The site on this Ecp2 effector protein domain-containing protein, from the Fusarium sambucinum species complex, posed a problem of mixed chemistry. Its strands and loops placed aromatic and small nonpolar groups among amides, acids and bases, so a binder had to cover the former without stranding the latter away from water. All structures and effects on binding here came from prediction and should be read as plausible estimates, not measurements.

Target sequence: MKLSLFLSAIGVSGTLADFTVFMTHHTSPATDFKNYQIHDATPRTWDEMKKMKRWAEKSDVSGSKVGVRCKGSGCGYMGPVRDIEQLEMHFTNNPLYHWTIYKDRNWGMYGRDGVKYGECEITTGNDFTVVSENDKVVGHRKFKCRTRFTAAQIASRN

Starting binder, a 79-residue helical minibinder: VTEAEVQHAQRVVRYTAKVLAENQKELAEAKARSGGDDDDIAEIEQLEQYVSIASKKLKKHRKKLARLEAEYAEQQAQQ

Modelled complex:
């Protein structure tokens, strides 16, 4: 009986969600930062943008190093997304939320365990700009990822 | 240099100082609640960067304000 083989893949079936990966640029007289954010829906207001976590770009996000690592000539705020070779997203201390998008695997999103957790695509349009008094954030869309996990689940501290 | 330009630079300094103080408060609160896990470390590192940048910008804005104030005062003394 081979029923045990079917149980190993059940964790991803049945529920679909999309989140979008943005690289954001926050500017004001006091601020000039680029970060990564993920959103389930493109933010339309400052408060919708501000409630979501921001991740620093890092050259190494292995081990306990939370952040986002980008590889390829397309990396950067204005870089052409199709030239990103890898985007490694170490979102939290929960090892379930540490994935890499691979260009050479058809934009598949894989965990540290080698399991595929989602499929990503290059998107056009739906950048965002939100403002508050002296501050502006512009988000450039990088990837839209279909997976069973939401940005809200990933950005939760719990 | 006009009085309006000096007043604008004064408002920029005041705003930047407010943001620095807010970031310093958030950093202190994050350190106080930290349990030392990866998420806490990343939050503290990010807030330290925000404090660092706001501090650098405040220094730059104060220098600009001081220059504009000196130039404005010199113009007024020549009238």
């Amino acid at each position: 009986m081979k029923l045990s083989l079917f149980l190993s893949a059940i964790g991803v079936s049945g529920t679909l969600a999309d989140f979008t990966v943005f690289m954001t640029h926050h500017t004001s007289p006091a601020t000039d930062f680029k970060n990564y954010q993920i959103h389930d829906a493109t933010p339309r207001t400052w408060d919708e943008m501000k409630k979501m976590k921001r991740w620093a770009e890092k050259s190494d996000v292995s081990g306990s190093k939370v952040g986002v690592r980008c590889k390829g000539s397309g990396c950067g705020y204005m870089g052409p997304v199709r030239d990103i070779e890898q985007l490694e997203m170490h979102f939290t201390n929960n090892p379930l939320y540490h994935w890499t998008i691979y260009k050479d695997r058809n934009w598949g999103m894989y965990g540290r365990d080698g399991v595929k957790y989602g499929e990503c695509e290059i998107t056009t349009g739906n950048d965002f700009t939100v403002v508050s008094e002296n501050d502006k954030v512009v988000g450039h869309r990088k990837f839209k990822c279909r997976t069973r996990f939401t940005a809200a689940q990933i950005a939760s501290r719990n | 240099v006009t009085e309006a330009e000096v007043q604008h630079a004064q408002r920029v300094v005041r705003y930047t100082a407010k943001v620095l103080a807010e970031n310093q408060k958030e950093l202190a609160e994050a350190k106080a609640r930290s349990g030392g896990d990866d998420d806490d470390i990343a939050e503290i590192e990010q807030l330290e960067q925000y404090v660092s940048i706001a501090s650098k910008k405040l220094k730059k804005h104060r220098k600009k304000l001081a220059r504009l104030e000196a130039e404005y005062a010199e113009q007024q003394a020549q009238q």

The binder's first helix lay against target Pro29 and Ala30, while its second ran from target Asn93 past Phe33 and back to Pro29. Every mutation was made in the binder, on the incumbent, meaning the best design at that point.

The first variant, asparagine 23 to arginine, had a neutral predicted effect and was not kept. Neither side chain at this first-helix position engaged the target consistently, so the added charge had no evident partner.

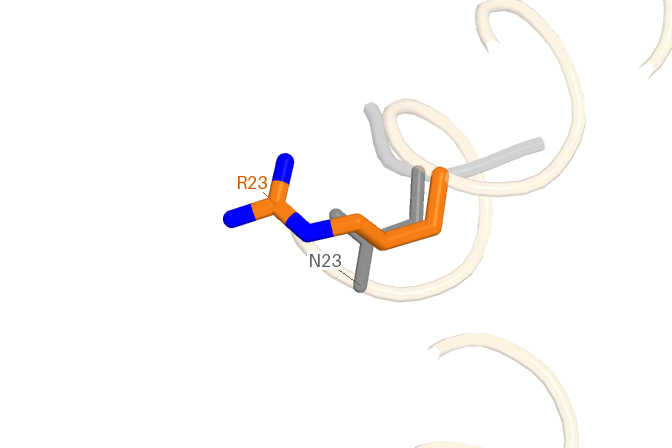
Asparagine 23 to arginine, with no target residue near enough to draw; close-ups show the old side chain in gray, the new in orange and target residues in blue. Here and below, any dashes link polar atoms that lie close in one sampled model; the text follows the consensus of the predictions, so the two can differ.

For aspartate 39 to glutamate, the predicted effect was positive, and this variant became the incumbent. Near the start of the second helix, aspartate had rested against target Thr92 and Asn93 and hydrogen-bonded to the Asn93 backbone. Glutamate kept these contacts, extended the hydrogen bonding to Asn93 and formed a salt bridge with target Lys53. The extra methylene probably brought the carboxylate within reach of both partners. The backbone of binder Asp38 also gained a bond to Asn93.

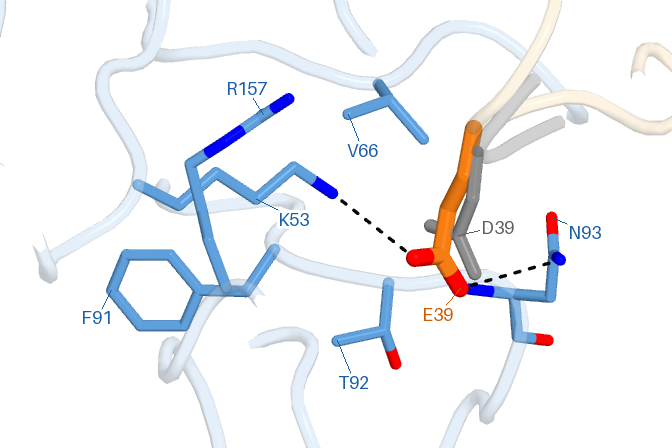
Aspartate 39 to glutamate, with target Lys53, Thr92 and Asn93.

Threonine 16 to valine, aspartate 37 to asparagine and tyrosine 50 to leucine were together neutral in the prediction and were dropped. Valine added target Pro29 to the Ala30 contact, the loop asparagine preserved the hydrogen bond to target Asn93, and leucine still met target Phe33. Each replacement largely did its predecessor's job.

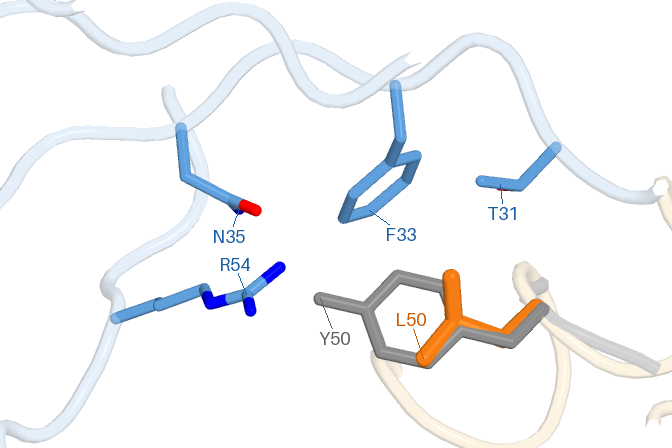
Tyrosine 50 to leucine, beside target Thr31, Phe33, Asn35 and Arg54.

Combining arginine 33 to glycine, glutamate 39 to tyrosine and glutamate 45 to methionine had a strongly negative predicted effect. Binder position 33 had no lasting contact either way, but the salt bridges to target Lys53 and Lys58 vanished, as did the bonds from binder residues 37 to 39 to target Asn93. Removing both acids was a plausible cause, although glycine could also have loosened the first helix.

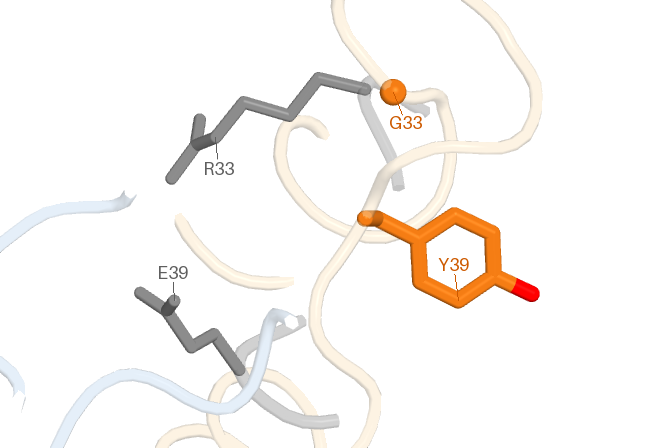
Glutamate 39 to tyrosine and arginine 33 to glycine, with the old binder overlaid on the new pose and no target residue near enough to draw.

Glutamine 46 to methionine was predicted to be neutral and was not adopted. In the second helix, a hydrogen bond to target Asn35 gave way to close contact with target Asn35, Arg54, Trp55 and Ala56, apparently an even trade of polar bonding for buried surface.

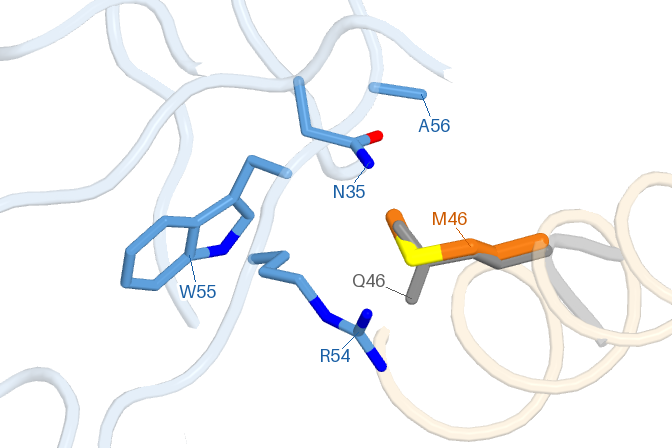
Glutamine 46 to methionine, with target Asn35, Arg54, Trp55 and Ala56.

Asparagine 23 to arginine was tried again, with the same neutral prediction. The position still found no regular partner on the target.

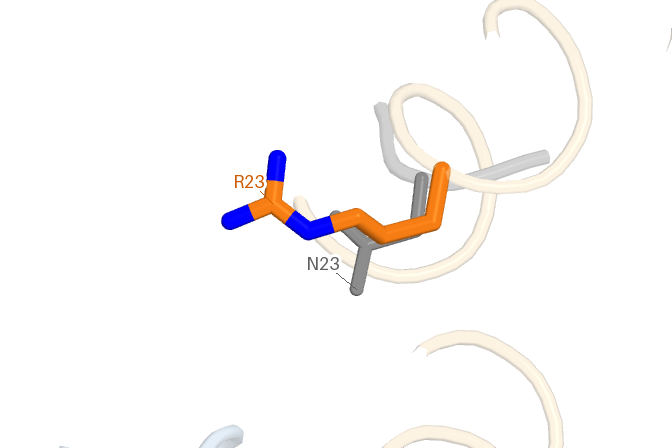
Asparagine 23 to arginine, with no target residue in drawing range.

The predicted effect of alanine 42 to leucine was negative. Alanine had fitted against target Val66, whereas leucine lay against target Lys53 and Trp55. Binder Asp37 lost its hold on target Asn93, and binder Asp38 shifted from target Ser64 toward Asn93. The larger side chain seemed to have displaced this end of the second helix.

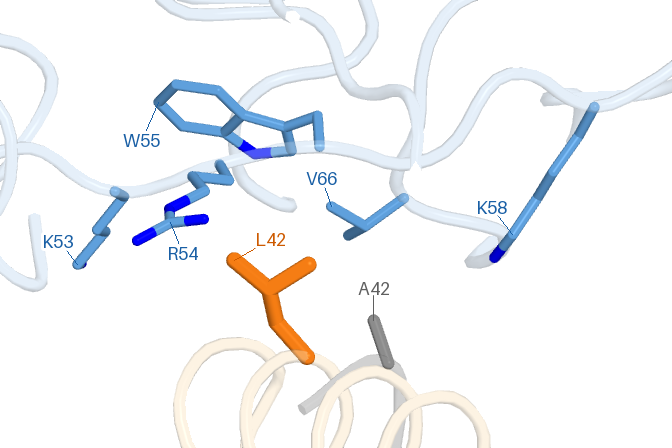
Alanine 42 to leucine, among target Lys53, Trp55 and Val66.

Changing aspartate 38 to histidine was neutral by prediction, and the incumbent stayed. Both residues touched target Ser64 and bonded to target Asn93 through their own backbone, an interaction that needed no particular side chain.

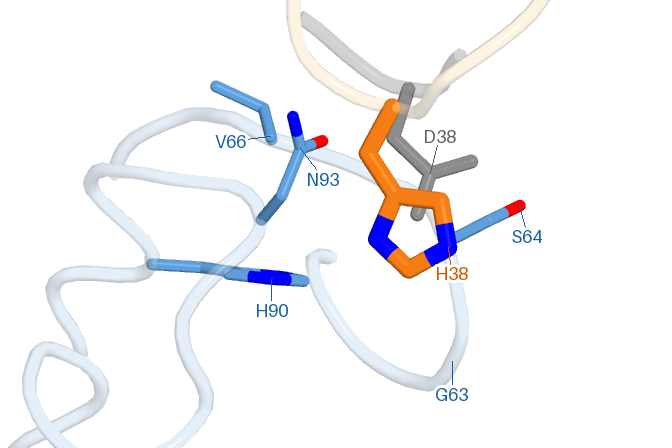
Aspartate 38 to histidine, near target Ser64 and Asn93.

Tyrosine 50 to methionine likewise had no appreciable predicted effect and was set aside. The tyrosine ring had leaned on target Phe33, while methionine settled against nothing, suggesting that this contact contributed little.

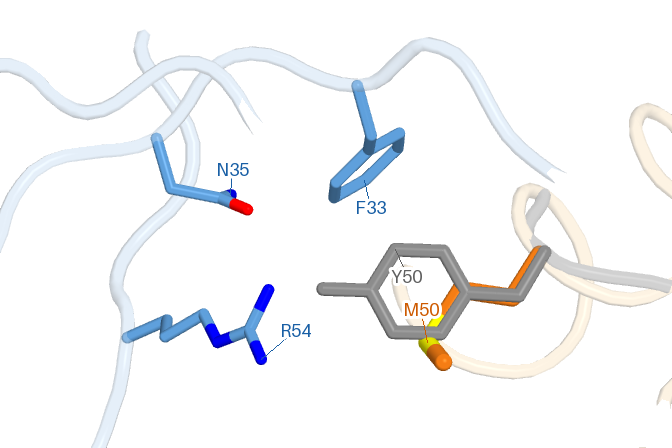
Tyrosine 50 to methionine, beside target Phe33, Asn35 and Arg54.

With arginine 33 to phenylalanine, the predicted effect was neutral and the incumbent was retained. Neither the charged nor the aromatic group maintained contact with the target from this first-helix position.

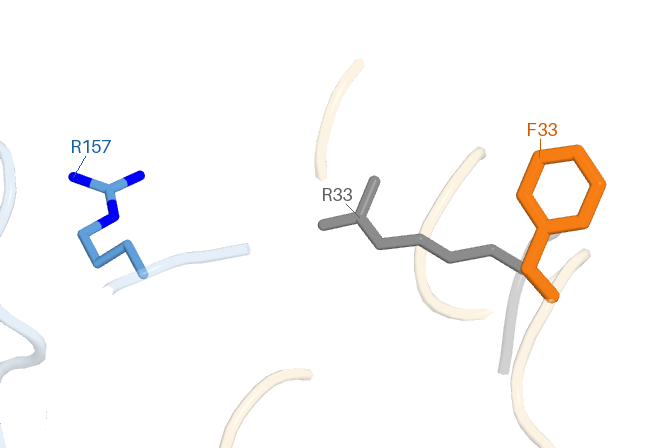
Arginine 33 to phenylalanine, with target Arg157.

Glutamate 39 to lysine produced a negative predicted effect. The salt bridge to target Lys53 disappeared, the new residue only grazed target Asn93, and binder Asp37 and Asp38 lost their bonds to that asparagine. A positive charge close to the target's lysine was probably repelled, unsettling the neighbouring residues.

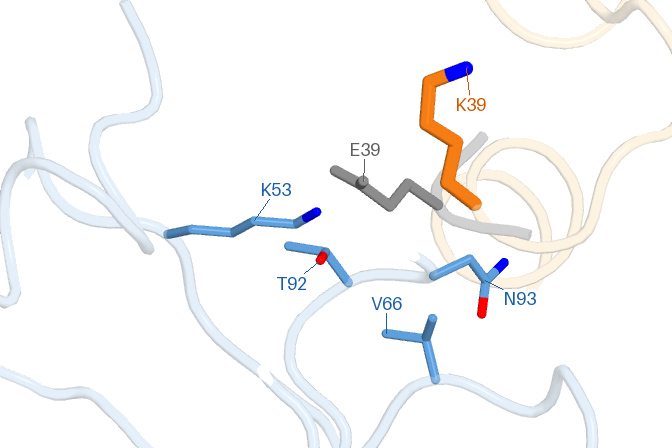
Glutamate 39 to lysine, with target Lys53, Val66, Thr92 and Asn93.

Tyrosine 15 to phenylalanine, aspartate 38 to glycine and glutamine 46 to methionine jointly had a positive predicted effect, and all were carried forward. Without the hydroxyl, binder residue 15 gave up its hydrogen bond to target Asp135, but its ring added target Ser28 and Ala30 to its contacts with Pro29 and Asn134. Glycine left target Ser64 yet kept the backbone bond to target Asn93. Methionine exchanged the bond to target Asn35 for contact with target Arg54, Trp55 and Ala56. Broader nonpolar coverage may have helped, but methionine alone had been neutral and neither other mutation was isolated.

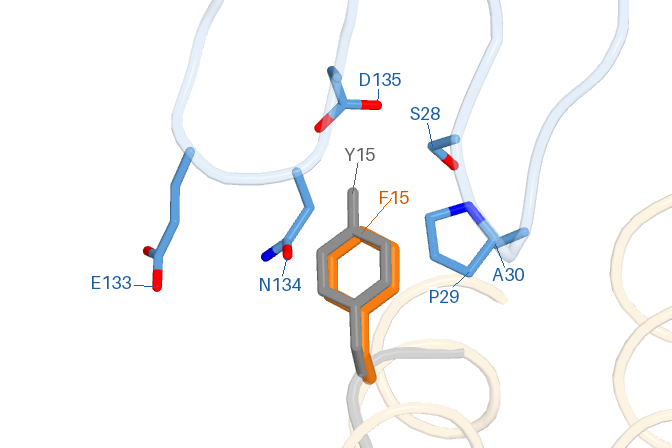
Tyrosine 15 to phenylalanine, with target Ser28, Pro29, Ala30, Asn134 and Asp135.

The prediction was neutral for glutamate 39 to alanine, isoleucine 53 to leucine and lysine 57 to leucine, which were not retained. Alanine lost the glutamate's side-chain contacts, including the salt bridge, but preserved the backbone bond to target Asn93. Binder Leu53 spread from target Phe33 onto Thr31 and Asp32, while binder Leu57 kept target Ala30 and released Thr31. The glutamate was thus dispensable in this setting, perhaps because alanine left the backbone in place or because the leucines compensated.

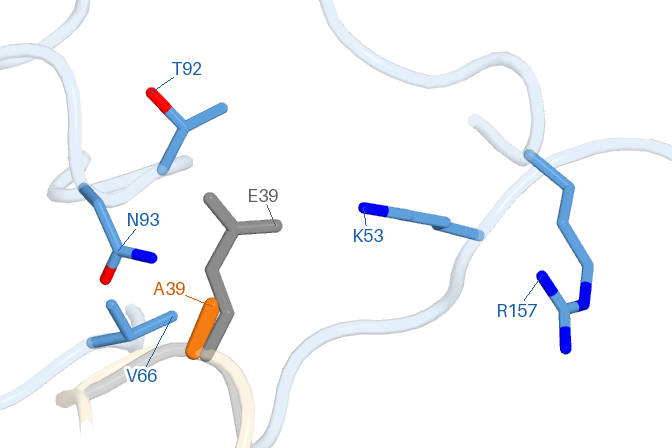
Glutamate 39 to alanine, near target Lys53, Thr92 and Asn93.

Glutamate 39 to aspartate, methionine 46 to alanine and isoleucine 53 to lysine gave a strongly negative predicted effect. The shorter acid merely brushed target Val66, Thr92 and Asn93, and binder Asp37 and Gly38 let go of Asn93. Alanine no longer reached target Arg54, Trp55 or Ala56, and the new lysine still touched target Phe33, now bringing a charge near its ring. Weakening several parts of one helix may have compounded the loss.

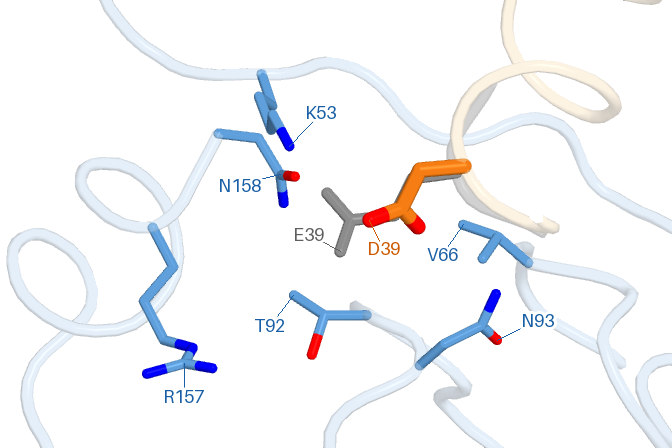
Glutamate 39 to aspartate, with target Lys53, Val66, Thr92 and Asn93.

For aspartate 37 to glutamate, alanine 42 to tryptophan and lysine 57 to phenylalanine, the predicted effect was also strongly negative. Tryptophan added target Lys58 to the Val66 contact, and phenylalanine extended from target Ala30 and Thr31 to Pro29 and Asp32. However, binder residues 37 and 38 lost target Asn93, and binder Glu39 lost target Lys53 and Thr92. Crowding at position 42 would agree with the leucine result, though the longer loop acid or the phenylalanine could have shared responsibility.

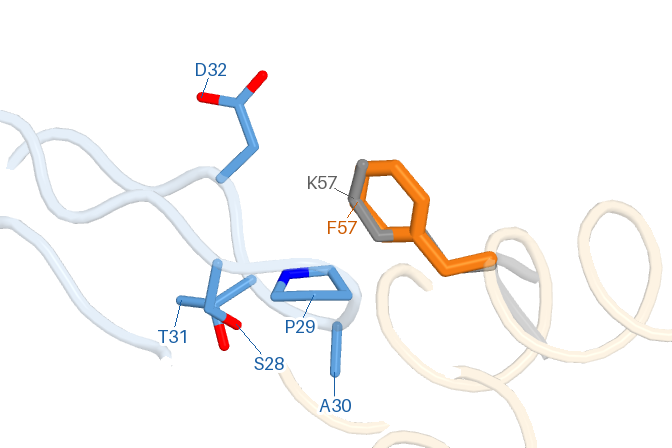
Lysine 57 to phenylalanine, against target Pro29, Ala30, Thr31 and Asp32.

Tyrosine 50 to glycine was neutral in its predicted effect and was not kept. In this incumbent the tyrosine lay against target Phe33 and Arg54 and hydrogen-bonded to target Asn35, whereas glycine scarcely reached Phe33. The contacts did not explain why so much could be removed without cost.

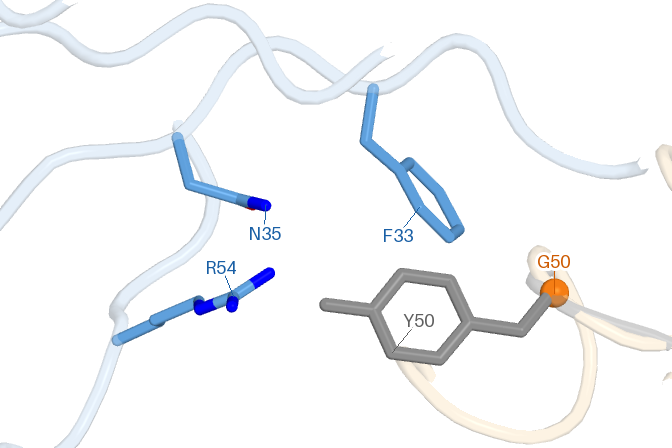
Tyrosine 50 to glycine, beside target Phe33, Asn35 and Arg54.

A strongly negative predicted effect followed glutamate 39 to methionine, tyrosine 50 to leucine and histidine 61 to leucine. No reliable bound arrangement emerged, so new contacts could not be assigned. The mutations removed side chains that had bonded to target Lys53 and Asn93, to Asn35, and to the Pro29 backbone, respectively. Since position 50 had tolerated leucine before, the polar losses at opposite ends of the interface were the likelier causes.

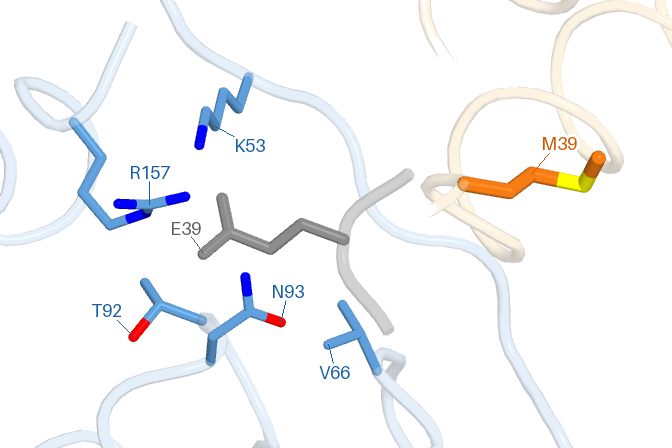
Glutamate 39 to methionine, overlaid on the incumbent's pose near target Lys53, Thr92 and Asn93.

The best design overall carried tyrosine 15 to phenylalanine, aspartate 38 to glycine, aspartate 39 to glutamate and glutamine 46 to methionine. It was predicted to bind better than the start, with a confidently modelled interface.

Final binder: VTEAEVQHAQRVVRFTAKVLAENQKELAEAKARSGGDGEDIAEIEMLEQYVSIASKKLKKHRKKLARLEAEYAEQQAQQ

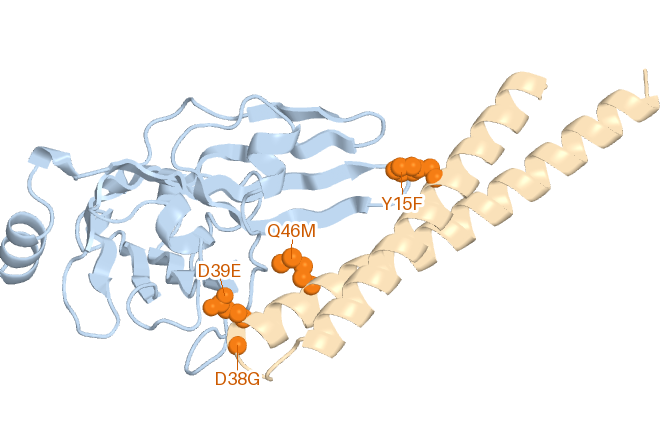
The final complex, with the target in pale blue, the binder in pale orange and side chains differing from the start as orange spheres.

The predictions favored a binder whose residues 37 to 39 stayed hydrogen-bonded to target Asn93, partly through their backbone. Glutamate suited position 39, where it also reached target Lys53. Aspartate did less well, alanine was tolerated alongside other mutations, and lysine was unfavorable, as were combinations containing tyrosine or methionine there. Position 42, against target Val66, was best kept small. The favored design also placed Phe15 against target Pro29 and Ala30, Met46 along target Arg54 to Ala56, and a branched nonpolar residue at position 53 on target Phe33. Binder Glu45, paired with target Lys58, and His61, bonded to the target Pro29 backbone, seemed prudent to keep, though neither was tested alone. Binder positions 23, 33, 38 and 50 tolerated the single substitutions tried. The main thing to avoid was added bulk or positive charge that disturbed the start of the second helix against the target's Asn93 loop.